# Mutating a nanobody against a DUF2835 domain-containing protein

The target was a DUF2835 domain-containing protein from Gammaproteobacteria.

Target sequence: MQHIIVDISITPEEWVKLYQGVARDVHARARDGRSVRFPARILSPFFLRDGIHGAFRISFDANGKFQTVDRL

Starting nanobody, numbered sequentially along the chain: EVQLVESGGGLVQPGGSLRLSCTASGMIPDLNLMGWYRQAPGNQRELAATIFSYGSPVYADSVKGRFTISRDKNTVYLQMNSLKPEDTAVYYCHLLLFRRGGPADEYWGQGTQVTVSS

Here is the predicted structure of the unmutated complex.
Amino acid sequence: MQHIIVDISITPEEWVKLYQGVARDVHARARDGRSVRFPARILSPFFLRDGIHGAFRISFDANGKFQTVDRL
Amino acid sequence: EVQLVESGGGLVQPGGSLRLSCTASGMIPDLNLMGWYRQAPGNQRELAATIFSYGSPVYADSVKGRFTISRDKNTVYLQMNSLKPEDTAVYYCHLLLFRRGGPADEYWGQGTQVTVSS
């Protein structure tokens, strides 16, 4: 299991567009430069009136598949 | 228990209008989205329009300018004007509830058939 840190800043309207999208994924660039993709639904616990903002730890397996997201 | 009650579908000719309504009952947190998704035969369910509890609407490009979503507390309305055959679908009321510290809850209505045909 590997971890990366991403800074997320998604407005409410941007989140709705991701939520309705075909893949329904957030694409993010980690602080170490790696790209990561994970389901938008995973971020719903962090959704507030101003959207989703903060630093998050993304966990993924050896094949690069998403496992979990935790707020730091 | 959260429940959704939908109404307003039917058969109309091209260029016609329909108005859908949906009321959510139960314990509804202040931060939520209510709106309409639609599903035509052979297609995936797609957003038509949704509106935040604080009144900010979001529309699919395919309906922008023809559909208007509005909201009075826990009742949402979809005014559908200039209807086209491609708007034919089952329209599902959708409620998304954001909960502190947990995953969002989704609720779906039973669906209302809208048919646009000569």

All structures described here, and all gains, losses and neutral results, were computed rather than measured.

Trial 1. V58M, in the binder's CDR2, left predicted binding essentially unchanged. Neither the valine nor the longer methionine version could be placed reliably on the target, so there were no contacts to compare. The starting design remained the baseline.

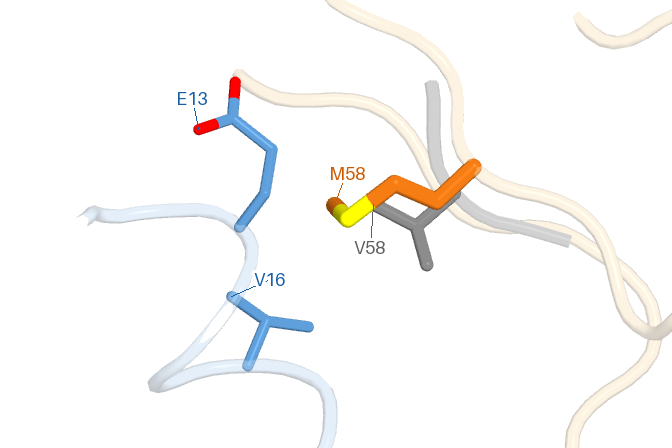
V58M near target Glu13 and Val16, with the old side chain in gray, the new one in orange and target residues in blue. Here and below, any dashes link polar atoms that lie close in one sampled model; the text goes by what most predictions agree on, which may be fewer bonds.

Trial 2. E106K, in CDR3, ranked worse and was dropped. It turned a negative side chain into a positive one, but with the binding mode uncertain before and after, the loss could not be traced to any target residue.

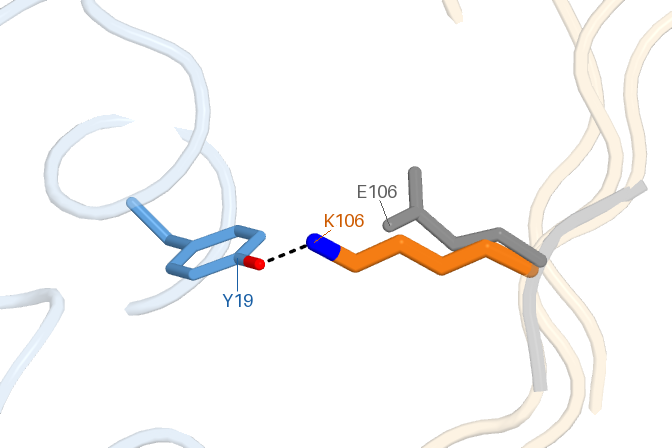
E106K near target Tyr19, with the old binder laid onto the new pose.

Trial 3. L33M/F52H/Y54W was predicted to be harmful and was not kept. It put a more flexible side chain in CDR1, and one more polar ring and one larger ring in CDR2. There was still no dependable model of the complex, and the three effects could not be separated.

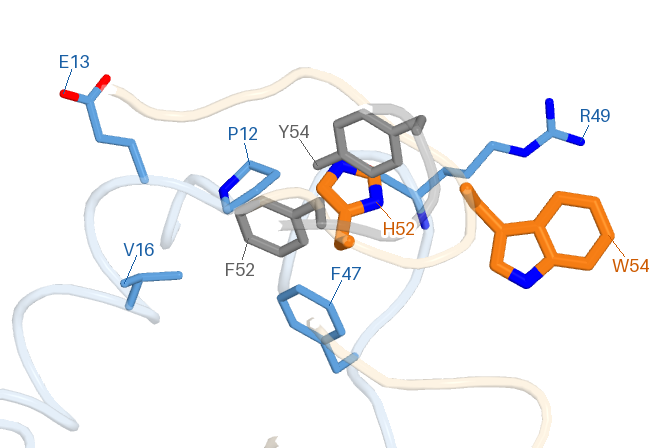
F52H/Y54W with target Pro12, Glu13, Val16, Phe47 and Arg49.

Trial 4. G102K, in CDR3, ranked far better and became the baseline. The binder now adopted a credible pose, yet Lys102 only grazed target Ser44 and Pro45, too little to explain the gain. Because glycine makes a backbone unusually flexible, replacing it with lysine may have favored a loop shape suited to the target.

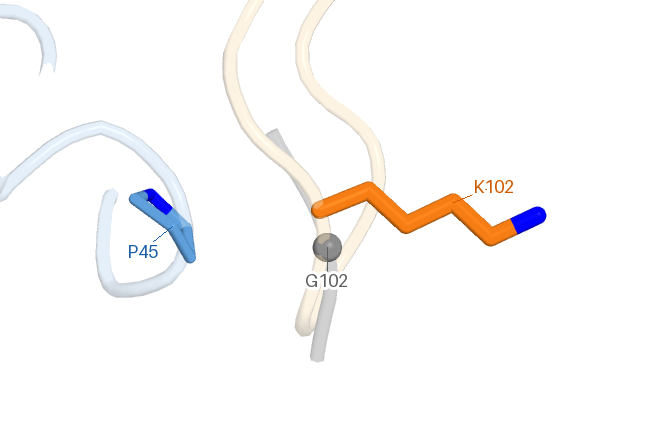
G102K beside target Pro45.

Trial 5. With L31F, in CDR1, predicted affinity was lower, so Leu31 stayed. Both side chains lay against target Phe47, Leu48 and Arg49. Elsewhere, however, binder Thr50 left target Val16, binder Pro103 left target Arg41, and binder Glu106 lost its salt bridge to target Arg24. The bulkier ring may have shifted the whole binder.

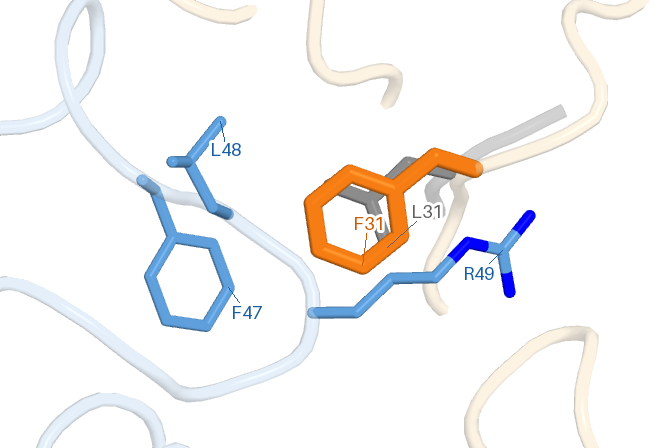
L31F with target Phe47, Leu48 and Arg49.

Trial 6. Y54F/K102Q/E106D ranked about level with the baseline and was not adopted. In CDR2, Phe54 kept the tyrosine's contact with target Arg49 and added target Pro12. In CDR3, Gln102 remained as peripheral as the lysine, while the shorter Asp106 moved its salt bridge from target Arg24 to Arg41 and met target Tyr19 through packing and a hydrogen bond. Binder Pro103 lost its contact with target Arg41. Gains and losses may have cancelled.

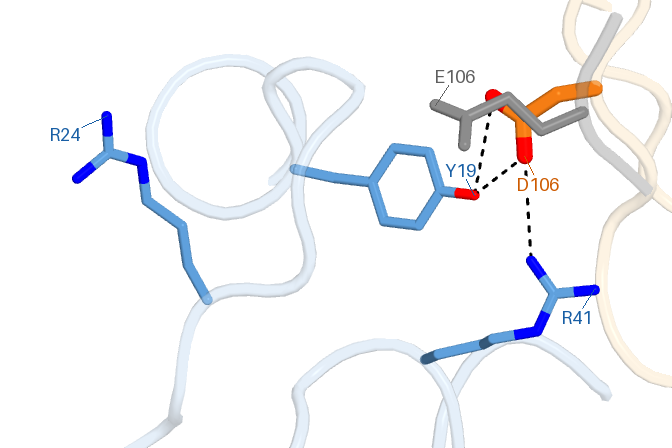
E106D with target Tyr19, Arg24 and Arg41.

Trial 7. A104Y, in CDR3, was predicted to be harmless but no improvement, and the baseline stood. Ala104 had made a backbone hydrogen bond to target Ser44. Tyr104 kept it, added another to target Arg41, and rested against target Trp15, Tyr19, Arg41 and Ser44. Binder His94 and Glu106 also gained hydrogen bonds to target Tyr19. The contacts did not explain why this richer interface ranked no higher.

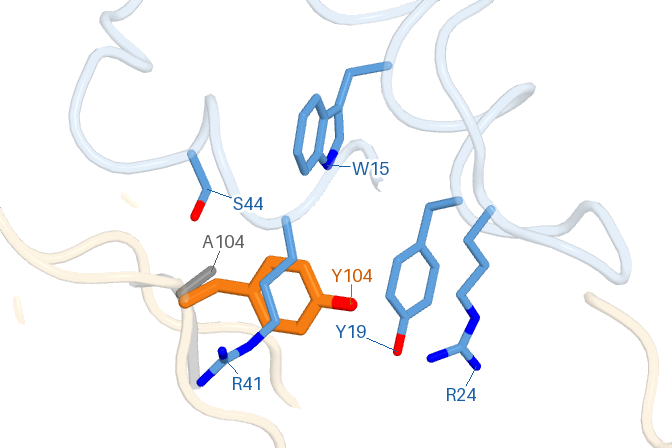
A104Y with target Trp15, Tyr19, Arg24, Arg41 and Ser44.

Trial 8. Y54F alone was predicted to improve binding and joined G102K in the baseline. Where Tyr54 had leaned only on target Arg49, Phe54 also reached target Pro12. Removing the hydroxyl probably let the ring settle against the nonpolar proline. The result also suggested that K102Q/E106D, taken together, had offset this benefit in trial 6.

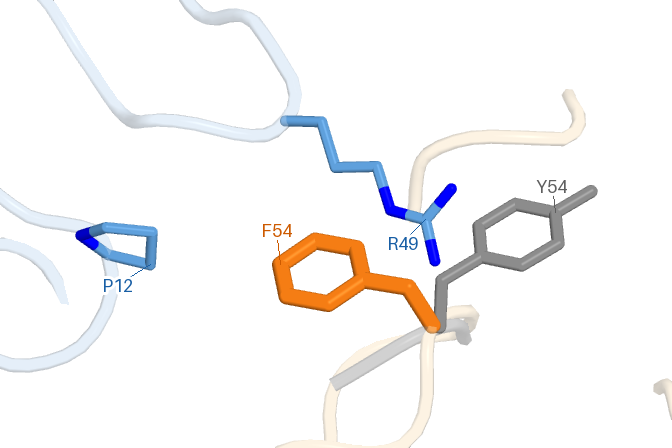
Y54F with target Pro12 and Arg49.

Trial 9. F98V, in CDR3, sharply reduced predicted binding and was rejected. Phe98 had nestled against target Trp15 and Phe47, whereas the valine variant had no reliable placement. A small branched side chain probably could not span these two aromatic residues.

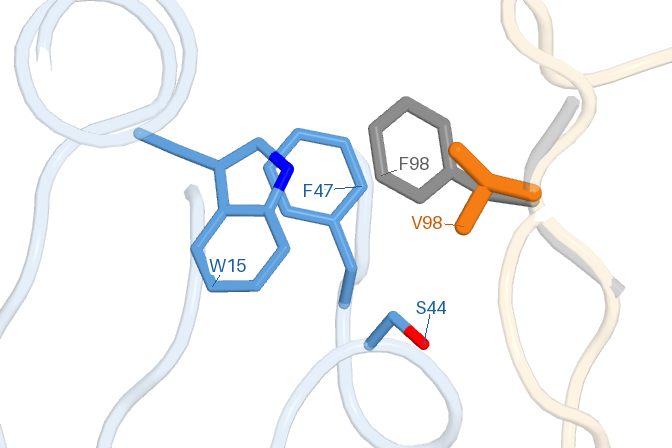
F98V with target Trp15, Ser44 and Phe47.

Trial 10. S56Y/P57A/A104V was predicted to be helpful, and all three mutations entered the baseline. In CDR2, Ser56 had made no lasting contact, but Tyr56 lay against target Glu13 and hydrogen-bonded to it. Binder position 57 had no consistent partner before or after. In CDR3, Val104 kept the backbone hydrogen bond to target Ser44 and added packing there, but lacked the bond to target Arg41 that Ala104 made in the preceding baseline. This trial alone could not apportion the credit.

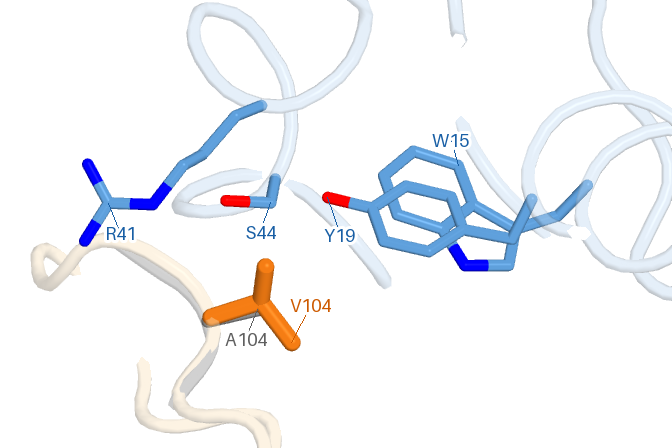
A104V with target Trp15, Tyr19, Arg41 and Ser44.

Trial 11. L31F/K102N/P103L ranked far worse and was discarded. In the baseline, binder Leu31 contacted target Phe47 and Leu48, Lys102 brushed target Ser44 and Pro45, and Pro103 rested on target Arg41. The variant could not be positioned with confidence. L31F had already been unfavorable alone, and losing the rigid proline may have loosened CDR3, but no single cause was isolated.

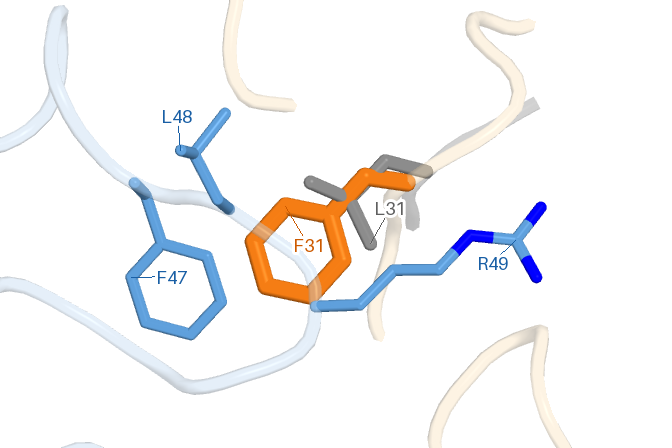
L31F with target Phe47, Leu48 and Arg49, with the variant laid onto the earlier design's pose.

Trial 12. F98I gave a much lower predicted affinity, and Phe98 was retained. Ile98 still touched target Phe47 but no longer reached target Trp15. Binder Pro103 lost target Arg41, and binder Val104 lost its backbone hydrogen bond to target Ser44. New contacts from binder Val104 and Glu106 to target Tyr19 did not compensate. Together with F98V, this suggested that the site needed the ring's reach and flat face as well as its hydrophobicity.

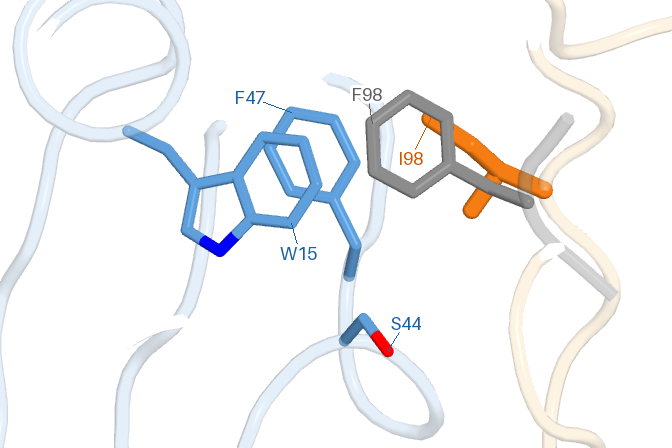
F98I with target Trp15, Ser44 and Phe47.

Trial 13. Y56S, a return to the original residue, was predicted to impair binding, so Tyr56 stayed. Serine hydrogen-bonded to target Glu13 in this model but lacked the ring's packing. Binder Val58 gained contact with target Glu13 and binder Glu106 bonded to target Tyr19, while binder Pro103 left target Arg41. The reversal isolated a contribution from Tyr56, probably through its larger contact surface.

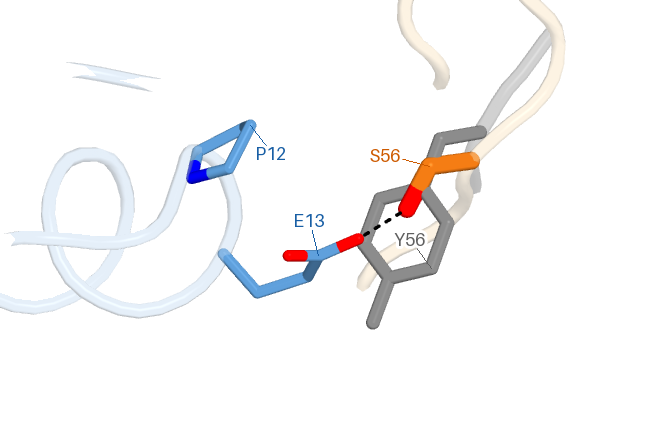
Y56S with target Pro12 and Glu13.

Trial 14. F54E was predicted to be very harmful and was dropped. The ring that had contacted target Pro12 and Arg49 was gone, and no trustworthy pose remained. Although glutamate can pair with arginine, this site appeared to prefer a nonpolar face, consistent with the advantage of phenylalanine over tyrosine.

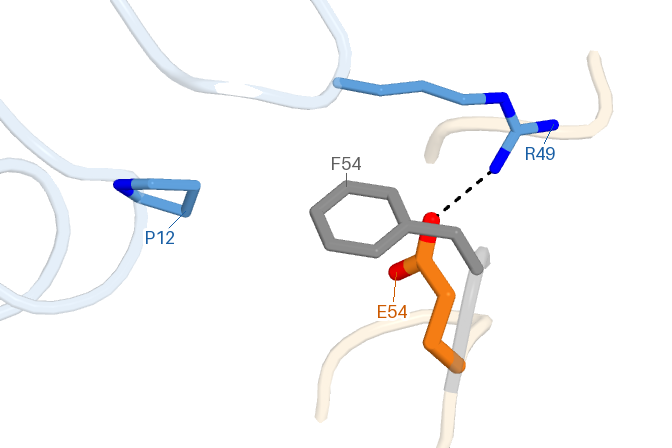
F54E with target Pro12 and Arg49.

Trial 15. F52V, in CDR2, ranked far worse, leaving the baseline intact. Phe52 had covered a hydrophobic patch formed by target Pro12, Val16 and Phe47. With valine the binding mode became uncertain, presumably because the smaller side chain left much of that patch unfilled.

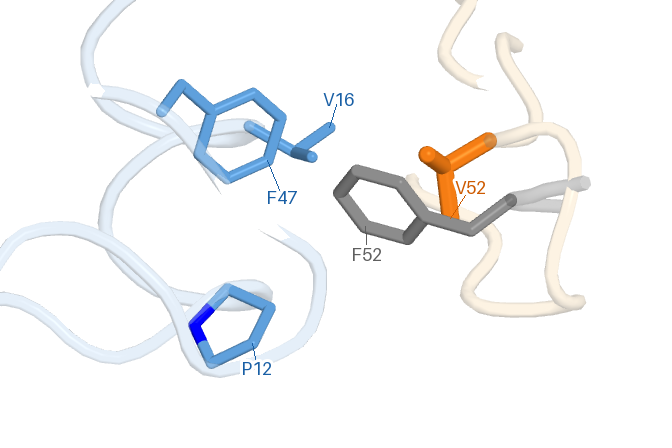
F52V with target Pro12, Val16 and Phe47.

Trial 16. After R100K, in CDR3, predicted binding was about the same, and Arg100 was kept. Arginine and lysine each made only glancing contact with target Pro45. Exchanging two long, positive side chains at the edge of the interface apparently mattered little.

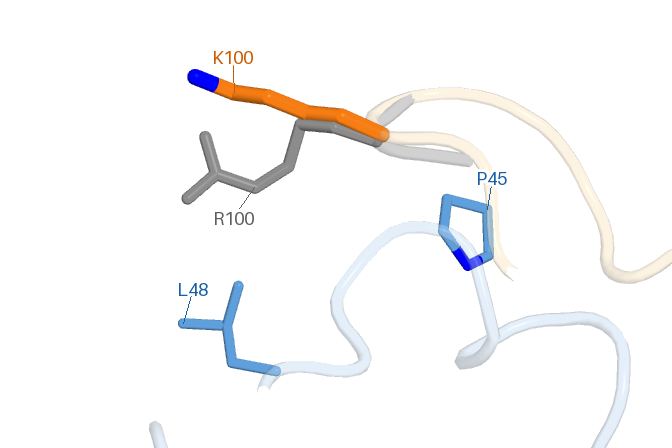
R100K near target Pro45 and Leu48.

Trial 17. K102I was predicted to impair binding severely and was rejected. Like lysine, isoleucine only skimmed target Ser44 and Pro45, but its neighbors lost their hold. Binder Gly101 no longer made its backbone hydrogen bond with target Pro45, and binder Val104 lost both its bond and its packing with target Ser44. A new contact between binder Tyr37 and target Gln20 did not make up for this. Unlike lysine or glutamine, isoleucine branches next to the backbone, which may have distorted the loop.

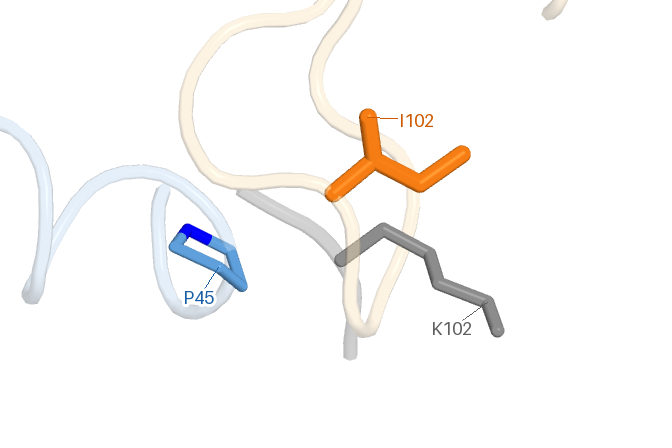
K102I beside target Pro45.

Trial 18. G101M, in CDR3, greatly lowered predicted affinity and was not kept. The hydrogen bond between the backbones of binder Gly101 and target Pro45 disappeared, and methionine found no stable partner. Binder Pro103 and Val104 also let go of target Arg41 and Ser44, respectively, although binder Asp105 gained a hydrogen bond to target Tyr19. The loop may have needed glycine's small size or its unusual backbone angles here.

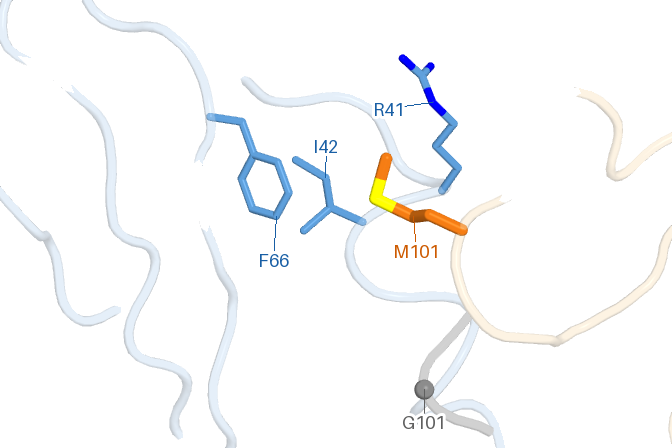
G101M with target Arg41, Ile42 and Phe66, with the old binder laid onto the new pose.

The best design was the baseline established in trial 10, carrying Y54F/S56Y/P57A/G102K/A104V. It ranked far better than the start, and its interface was predicted with moderate confidence.

Final sequence: EVQLVESGGGLVQPGGSLRLSCTASGMIPDLNLMGWYRQAPGNQRELAATIFSFGYAVYADSVKGRFTISRDKNTVYLQMNSLKPEDTAVYYCHLLLFRRGKPVDEYWGQGTQVTVSS

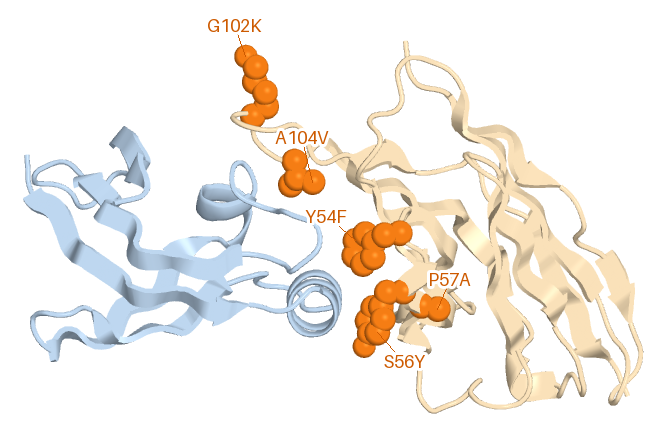
The final complex, with the target in pale blue, the binder in pale orange and side chains that differ from the start as orange spheres.

Against this target, the predictions favored aromatic side chains on a largely hydrophobic surface: binder Phe52 on target Pro12, Val16 and Phe47, Phe98 on target Trp15 and Phe47, and Phe54 on target Pro12 and Arg49. Binder Tyr56 added packing and a hydrogen bond at target Glu13. Smaller binder residues filled in around them, with Leu31 on target Phe47 and Leu48, Leu33, Thr50 and Val58 on target Val16, Leu96 on target Tyr19, and framework Leu47 on target Gln20.

In CDR3, the predictions favored a loop that held its backbone against target Ser44 and Pro45. It had glycine at 101, a long polar residue such as lysine at 102, and Pro103 on target Arg41, while binder Glu106 paired with target Arg24. Binder position 104 accepted varied sizes, and position 100 took either arginine or lysine. The predictions argued against shrinking binder Phe52, Tyr56 or Phe98, placing an acid at 54, enlarging Leu31 or Gly101, and putting a branched hydrophobic residue at 102. Extra contacts alone did not guarantee better predicted binding.